The target is the bacterial PTS system glucose-specific EIIA component.

Target sequence: MSETLILKAPVSGVVYPLERVPDPVFAQKLVGDGLSVDPTDSCLRAPCAGEVIHVHPASHALTLRTAEGVEVLMHIGIDTVSMKGAGFTPRVKAGDRVETGAPLIDFDLDAVATQAKSLLTQIIITSL

Starting nanobody, numbered sequentially along the chain: EVQLVESGGGLVQAGGSLRLSCVASGIGADIPNMAWYRQPPGNERDWVATIVGGNTRYADSVKGRFTVSRDNAKNTLYLQMNSLEPEDTATYYCWDVLNRIWGQGTLVTVSS

This is the structural model for those sequences.
Amino acid sequence: MSETLILKAPVSGVVYPLERVPDPVFAQKLVGDGLSVDPTDSCLRAPCAGEVIHVHPASHALTLRTAEGVEVLMHIGIDTVSMKGAGFTPRVKAGDRVETGAPLIDFDLDAVATQAKSLLTQIIITSL
Amino acid sequence: EVQLVESGGGLVQAGGSLRLSCVASGIGADIPNMAWYRQPPGNERDWVATIVGGNTRYADSVKGRFTVSRDNAKNTLYLQMNSLEPEDTATYYCWDVLNRIWGQGTLVTVSS
Repeated sequence: MSETLILKAPVSGVVYPLERVPDPVFAQKLVGDGLSVDPTDSCLRAPCAGEVIHVHPASHALTLRTAEGVEVLMHIGIDTVSMKGAGFTPRVKAGDRVETGAPLIDFDLDAVATQAKSLLTQIIITSL
Repeated sequence: EVQLVESGGGLVQAGGSLRLSCVASGIGADIPNMAWYRQPPGNERDWVATIVGGNTRYADSVKGRFTVSRDNAKNTLYLQMNSLEPEDTATYYCWDVLNRIWGQGTLVTVSS
């Protein structure tokens, strides 16, 4: 049985296809399919209800799993792991349940813009 | 800092099998999100397989012959390689996807 999963935008901004992301792992869909957003705000929010199953130690990436088993990776910027958590404040931890719109990670948009390779933020369904 | 160490490479006859291991250590290792790449002699690194959470993906050239798996308790990523062909000869690297860290590599040589 298959259903359409509706995802709300996890961050405001301009949508771009994954192929434009300057990182081959994302652009070539080696971790899954989705899209990217050039963000205009600084709070990553839950695109749907689910359980937080992983928050990266550098706090720039998070995976959410829905009740249906769909896993969604959200990755803020490119090469943002190099900031070693500076500029990222997680609002949740693994095991937390969230509703659509719940704050997940606050990030310093200006810091990412100046220190990272790109602001492009990936929203990827990894379970397909 | 994160360190990845591959092992299990060696010389094998065409049609044979090998199992590669990659042990991750250090603060910040991101075991849920790992990949295997390979670099044939004189060529660029090519993607082989990715494991993200519970989900696996494979390059067409290895699909059905290679299986990636992970033991989270041991911080170890595996690549089971079956039905090896001479074209599989390469240095195999594990890659921590979100930390963007390479392992040191392990050489696999498949003789005809």

Nothing here was measured: the structures and the outcomes are all computed predictions.

## Variant 1: positions 30 and 32

D30Y and P32S, both in CDR1, were predicted to be neutral, and the starting sequence remained the parent. D30 had hydrogen-bonded to target H54 and leaned on H56, whereas the tyrosine simply lay against H54. The serine gave up the proline's contact with that same histidine, apparently at little net cost.

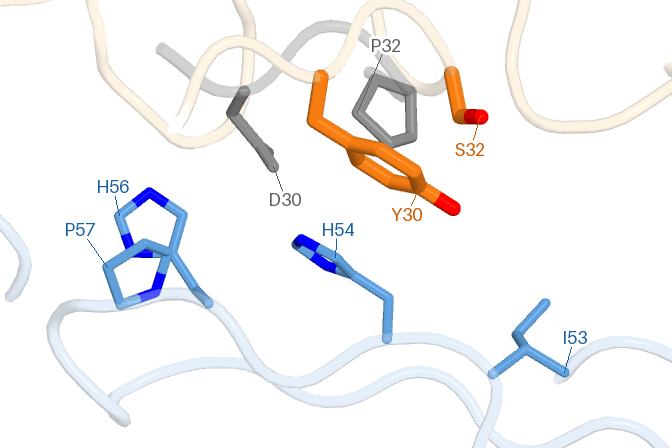
D30Y and P32S beside target I53, H54, H56 and P57, with old side chains in gray, new ones in orange and target residues in blue. Dashes in these pictures mark polar contacts in a single prediction; the description keeps to bonds found in a majority of the models.

## Variant 2: positions 54 and 55

The CDR2 mutations G54S and N55G gave a better predicted binder, which became the parent sequence. N55 had hydrogen-bonded to target E71 and the T126 backbone; glycine only brushed T126 and S127. In exchange, position 54 went from grazing target E71 to making both backbone and side-chain hydrogen bonds with it. Binder R57 also reached target G32, and binder W95 met target V25. A flexible glycine may have let the turn settle more favorably.

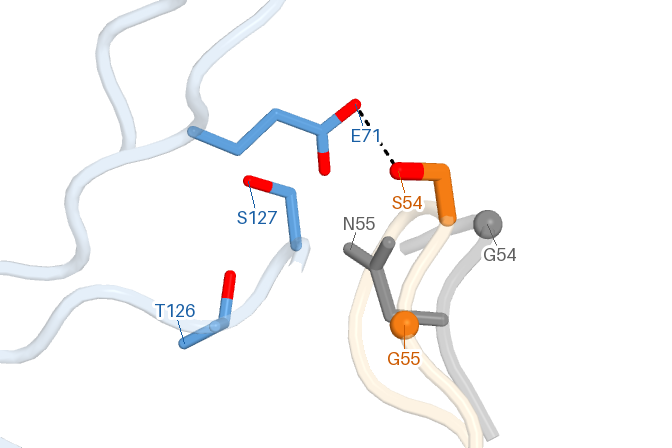
G54S and N55G near target E71, T126 and S127.

## Variant 3: positions 32 and 97

P32F in CDR1 and V97I in CDR3 had a positive predicted effect, and both were carried forward. Where proline had touched only target H54, the phenyl ring spread across I53, H54 and T63. The longer isoleucine rested on target V25 and V31, which valine had scarcely reached, and binder D30 shifted its packing from target H56 to H54. Both mutations plausibly buried more nonpolar surface, so neither could take sole credit.

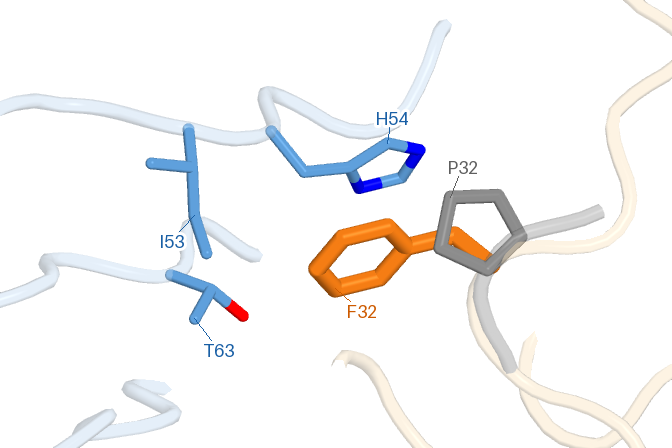
P32F with target I53, H54 and T63.

## Variant 4: positions 30 and 97

With D30S and I97R, the nanobody was expected to be a much weaker binder than its parent. It could not be placed reliably on the target, leaving the new contacts unknown. Putting a charge where I97 had met target V25 and V31 was a likely problem, although the mutation at D30, the partner of target H54, may have contributed.

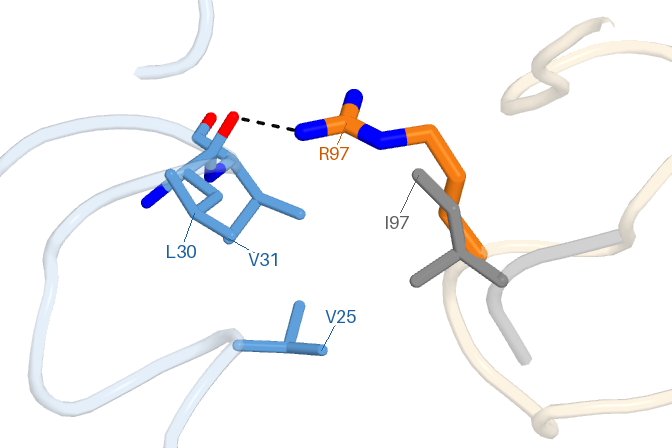
I97R with target V25, L30 and V31.

## Variant 5: positions 33 and 53

N33F and G53E were predicted to be deleterious. Both original residues had made only glancing contact. The phenylalanine now reached target L73, while the glutamate lay against target I53 and E71, bringing like charges together. CDR3 gained contacts, but binder F32 lost target I53 and T63. Repulsion and a disturbed F32 patch probably outweighed the gains.

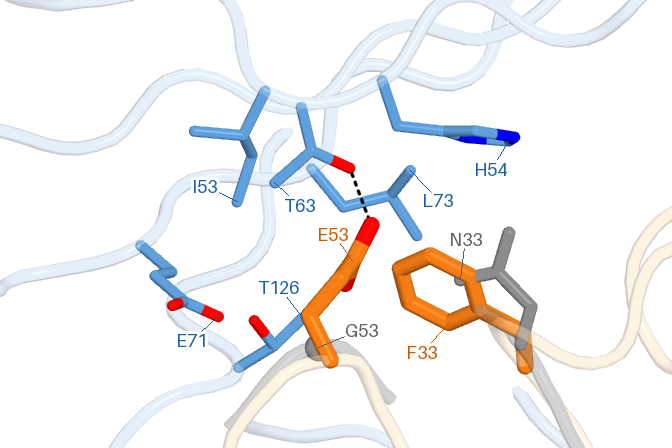
N33F and G53E among target I53, H54, T63, E71 and L73.

## Variant 6: positions 32 and 99

F32Y with N99S made no appreciable predicted difference, so the parent sequence stood. Tyrosine covered target I53, H54 and T63 just as phenylalanine had, and in CDR3 serine preserved the asparagine's hydrogen bond to target H56. Each replacement seemed to retain the chemistry that mattered.

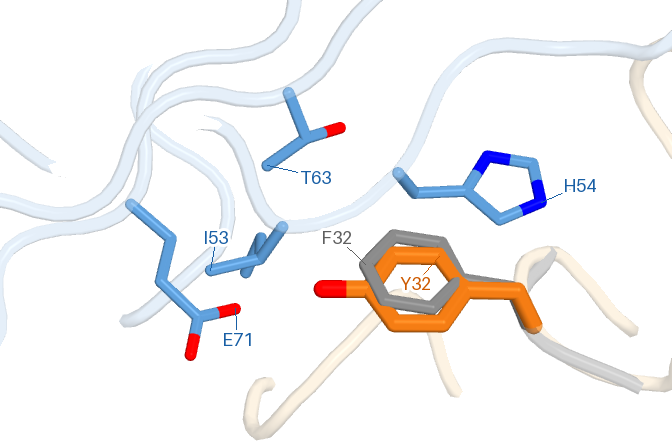
F32Y beside target I53, H54, T63 and E71.

## Variant 7: positions 53 and 97

The predicted effect of G53Q and I97Q was strongly negative. No trustworthy model of the complex emerged. Glutamine would bring a polar amide to the target valines that I97 had covered, and would add bulk where G53 had skimmed target E71. Either could have been responsible.

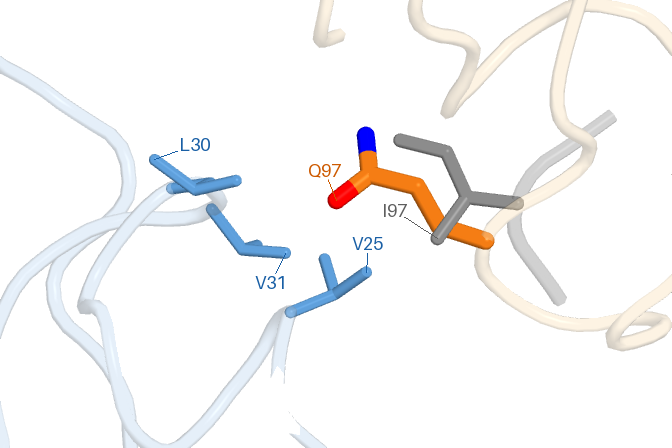
I97Q with target V25, L30 and V31.

## Variant 8: positions 52 and 99

V52H and N99H produced a far poorer predicted binder. H52 kept the valine's contacts with target V31 and T126, and added L73 and a hydrogen bond to T63. Binder H99 still hydrogen-bonded to target H56 and now also pressed against it, while binder D30 lost its packing on target H54. These contacts did not explain so large a drop; crowding or the cost of burying a polar ring may have been involved.

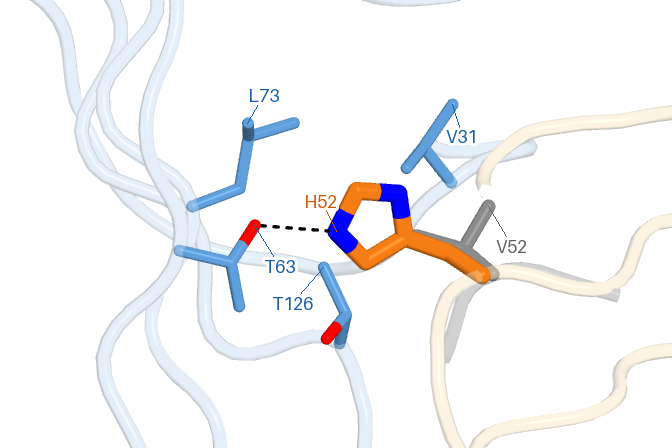
V52H among target V31, T63, L73 and T126.

## Variant 9: positions 32 and 50

F32L and T50S were predicted to be neutral and were not kept. Leucine retained target H54 but let go of I53 and T63. Serine preserved the hydrogen bond to the target L30 backbone while losing the threonine's packing against L30 and V31. The thinner interface was surprisingly well tolerated, suggesting that the hydroxyl at 50 mattered more than the methyl.

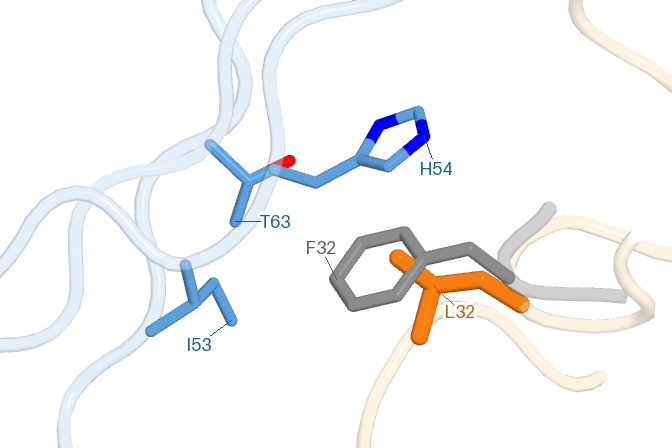
F32L with target I53, H54 and T63.

## Variant 10: positions 30 and 57

The variant carrying D30Y and R57L was expected to be a weaker binder. R57, in CDR2, had hydrogen-bonded to the backbone of target V31 and T126; leucine offered only nonpolar contact with L30 and V31. Tyrosine again lost the hydrogen bond to target H54. Since D30Y had been tolerated in variant 1, losing the arginine was the likelier cause.

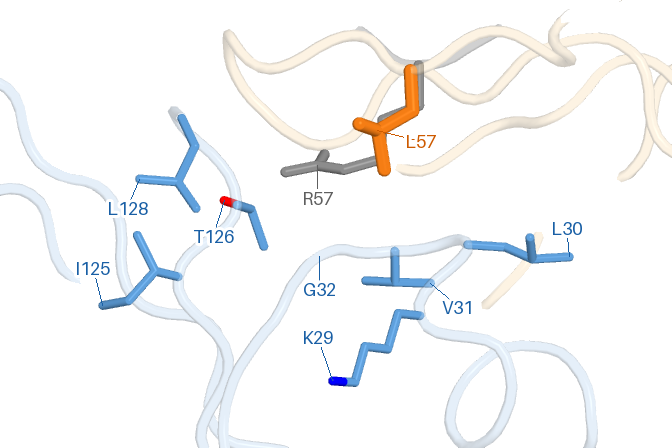
R57L near target L30, V31, G32 and T126.

## Variant 11: positions 31 and 54

I31T and S54G left predicted binding about the same, and the parent was retained. Neither residue at binder position 31 engaged the target consistently. Glycine at 54 lost the side-chain hydrogen bond to target E71 but kept the backbone one. The hydroxyl therefore looked dispensable, hinting that variant 2 owed more to N55G and the backbone interaction.

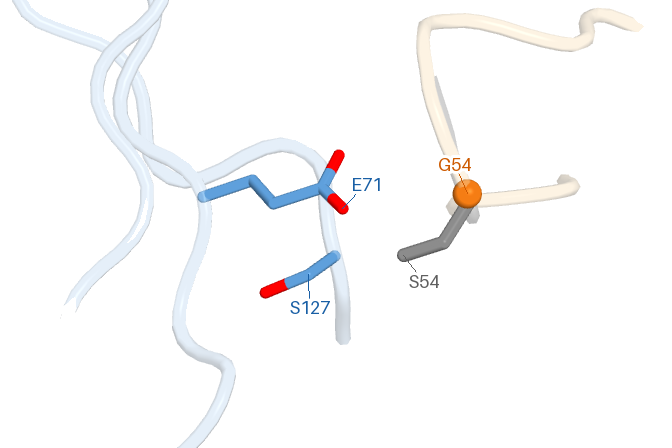
S54G beside target E71 and S127.

## Variant 12: positions 52 and 99

V52A and N99S were predicted to be beneficial, and this variant became the parent sequence. Alanine stayed against target T126 while giving up V31, and serine maintained the hydrogen bond to target H56. No new contact accounted for the gain. N99S had been part of a neutral pair in variant 6, which pointed tentatively to V52A: a smaller residue may have eased the fit of CDR2.

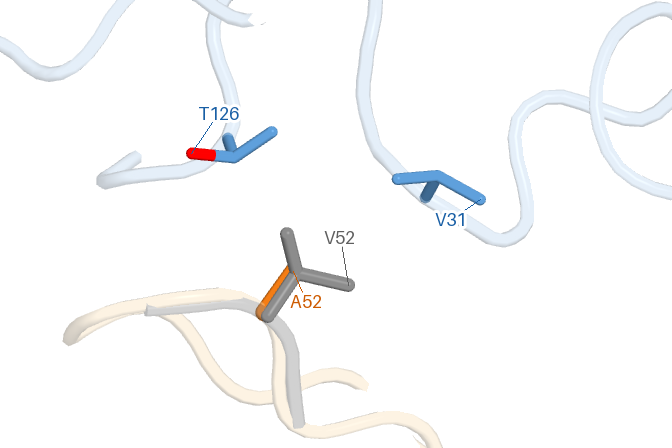
V52A with target V31 and T126.

## Variant 13: positions 52 and 97

A52L with the reversion I97V had a negative predicted effect. Leucine touched target V31 in place of T126, and the shorter valine hardly reached target V25 and V31. Target L30 lost both its contact with binder W47 and its backbone hydrogen bond with binder T50. Despite gains at binder D30 and L98, more bulk at 52 and less at 97 appeared to loosen the grip on this hydrophobic patch.

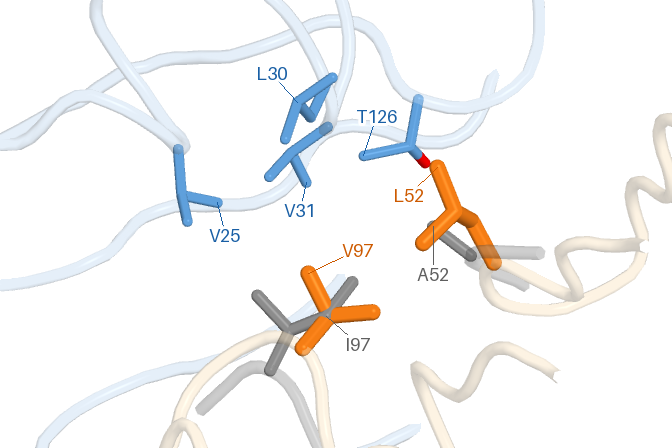
A52L and I97V near target V25, L30, V31 and T126.

## Variant 14: positions 30 and 54

D30R and S54Y made a poorer predicted binder. Arginine traded the aspartate's hydrogen bond to target H54 for one to the I53 backbone. Tyrosine kept the backbone bond to target E71 but replaced the serine's side-chain bond with packing, and binder L98 came away from target H56. As the serine hydroxyl had seemed dispensable, added bulk or the charge reversal was the more plausible cause.

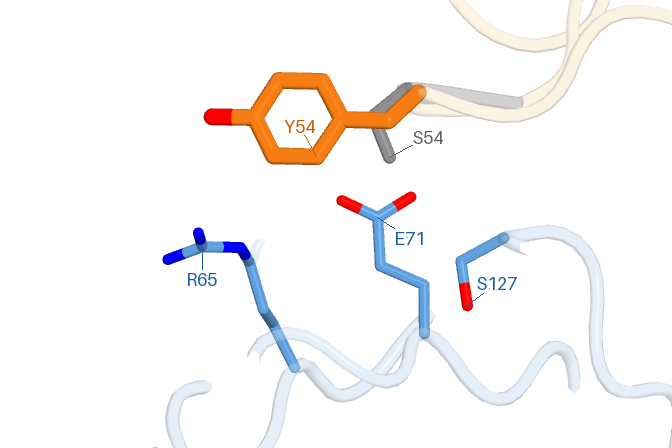
S54Y beside target R65, E71 and S127.

## Variant 15: positions 32 and 57

Together, F32A and R57Y were predicted to be deleterious. Alanine held only target H54, uncovering I53 and T63. In this parent R57 merely rested on target V31 and G32; tyrosine kept those contacts and added packing and a backbone hydrogen bond at T126. The lost ring at 32 was a tempting explanation, but leucine had shed the same contacts harmlessly, so alanine's very small size or the missing arginine may have mattered.

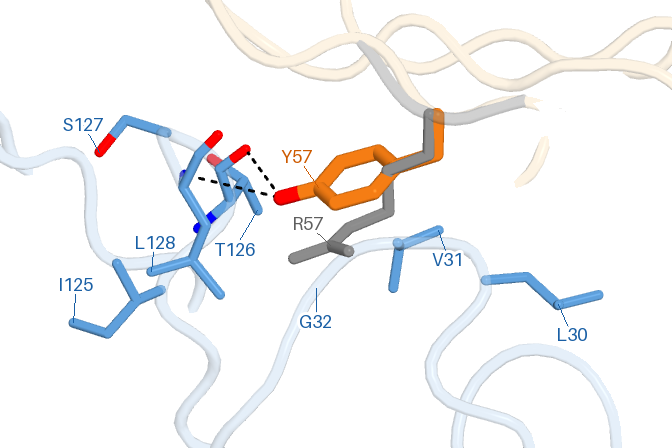
R57Y near target V31, G32 and T126.

## Variant 16: positions 50 and 98

T50V with L98N was expected to give a much weaker binder. Valine still touched target L30 but, lacking a hydroxyl, could not hydrogen-bond to its backbone. L98 had lain against target H56 and H75, and asparagine kept only H56. Both mutations roughly preserved size while switching polarity, so mismatched chemistry at one or both sites was the probable cause.

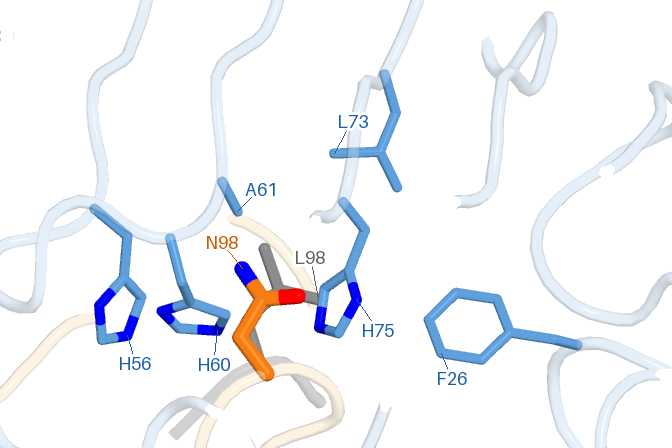
L98N among target F26, H56, H60, A61, L73 and H75.

## Variant 17: positions 32 and 54

The predicted effect of F32L and S54T was neutral, leaving the parent unchanged. Leucine again contacted only target H54. Threonine reproduced the serine's hydrogen bonds to target E71 and added some packing, while binder L98 exchanged target H75 for L73 and a backbone hydrogen bond to H60. There seemed to be room for a methyl at 54, with no evident benefit.

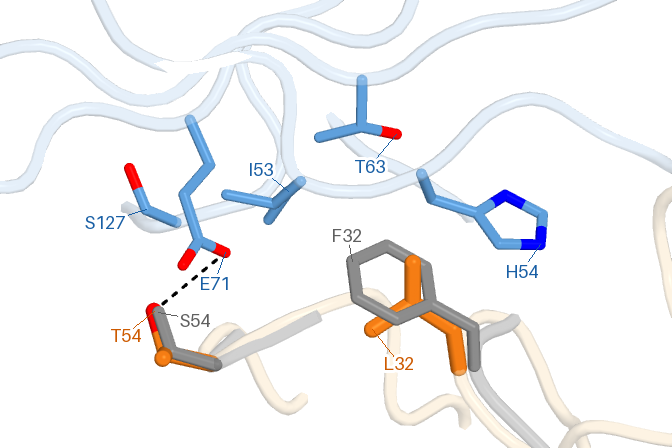
F32L and S54T with target I53, H54, T63, E71 and S127.

## Variant 18: positions 30 and 53

D30K and G53A were predicted to be severely deleterious. The modelled complex was too uncertain to read contacts from. Lysine reversed the charge of the residue that had bonded to target H54, and alanine added a methyl near target E71. Every variant replacing G53 had fared badly, perhaps because the turn needed glycine's backbone freedom, though another mutation was always present.

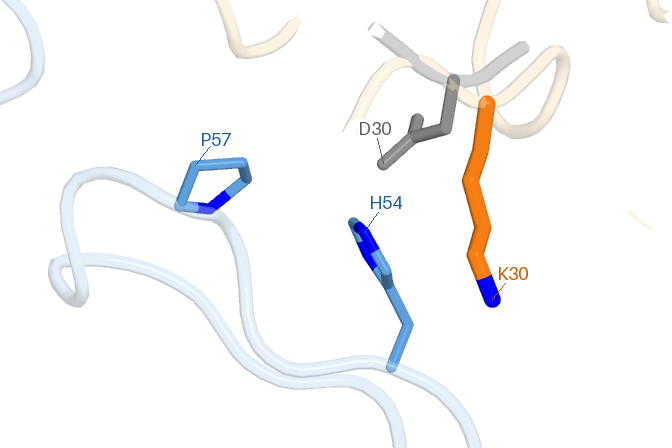
D30K with target H54 and P57.

## Variant 19: positions 52 and 57

A52W and R57Q yielded a far poorer predicted binder. Where alanine had touched only target T126, tryptophan hydrogen-bonded to it and also reached V31 and L73. Glutamine made none of the arginine's contacts. The nanobody shifted, separating binder W47 from target L30 and binder F32 from target T63. The large ring probably won its contacts by displacing the rest of the interface.

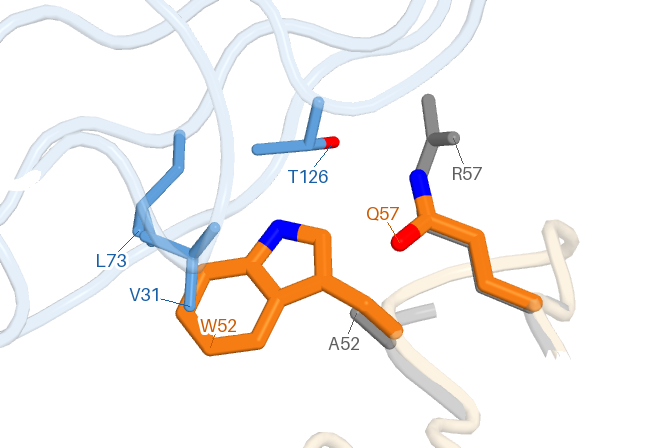
A52W and R57Q near target V31, L73 and T126, with the old binder superimposed on the new pose.

## What the target wants from a binder

The best design was variant 12, carrying P32F, V52A, G54S, N55G, V97I and N99S. It was a far better predicted binder than the starting nanobody, and its interface was modelled with confidence.

Final sequence: EVQLVESGGGLVQAGGSLRLSCVASGIGADIFNMAWYRQPPGNERDWVATIAGSGTRYADSVKGRFTVSRDNAKNTLYLQMNSLEPEDTATYYCWDILSRIWGQGTLVTVSS

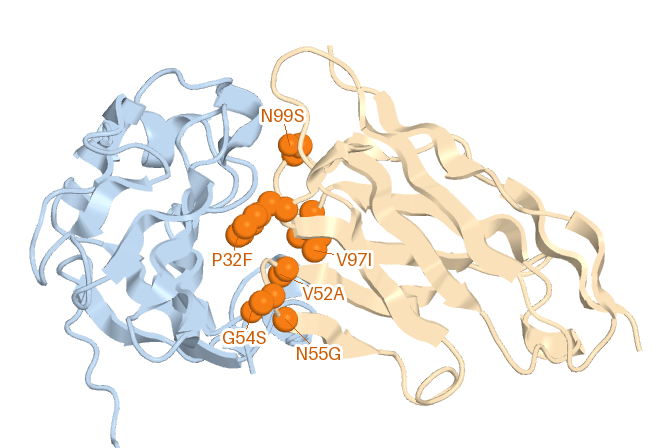
The final complex, with the target in pale blue, the binder in pale orange and side chains that differ from the start as orange spheres.

Because mutations came in pairs, preferences at single positions remain inferences. The predictions favor nonpolar cover for target V25, L30 and V31, supplied by binder W47, W95 and I97. They also favor leucine at 98 against target H56 and H75, and an aromatic residue or leucine at 32 beside target H54.

Among polar groups, they favor a hydroxyl at 50 for the target L30 backbone, arginine at 57 along target V31 and G32, and a small hydrogen-bonding residue at 99 for target H56. Binder D30 bonded to target H54, although tyrosine was once tolerated there. The salt bridge from binder R100 to target D23 was present in both the starting and final models but never tested.

In CDR2 the predictions favor small residues: alanine at 52, glycine at 53 and 55, and glycine, serine or threonine at 54, whose backbone engages target E71. They disfavor bulk at 52 to 54, polar or charged side chains at 97 and 98, and possibly a positive charge at 30. Extra contacts from a larger side chain often came with weaker predicted binding when established contacts elsewhere were lost.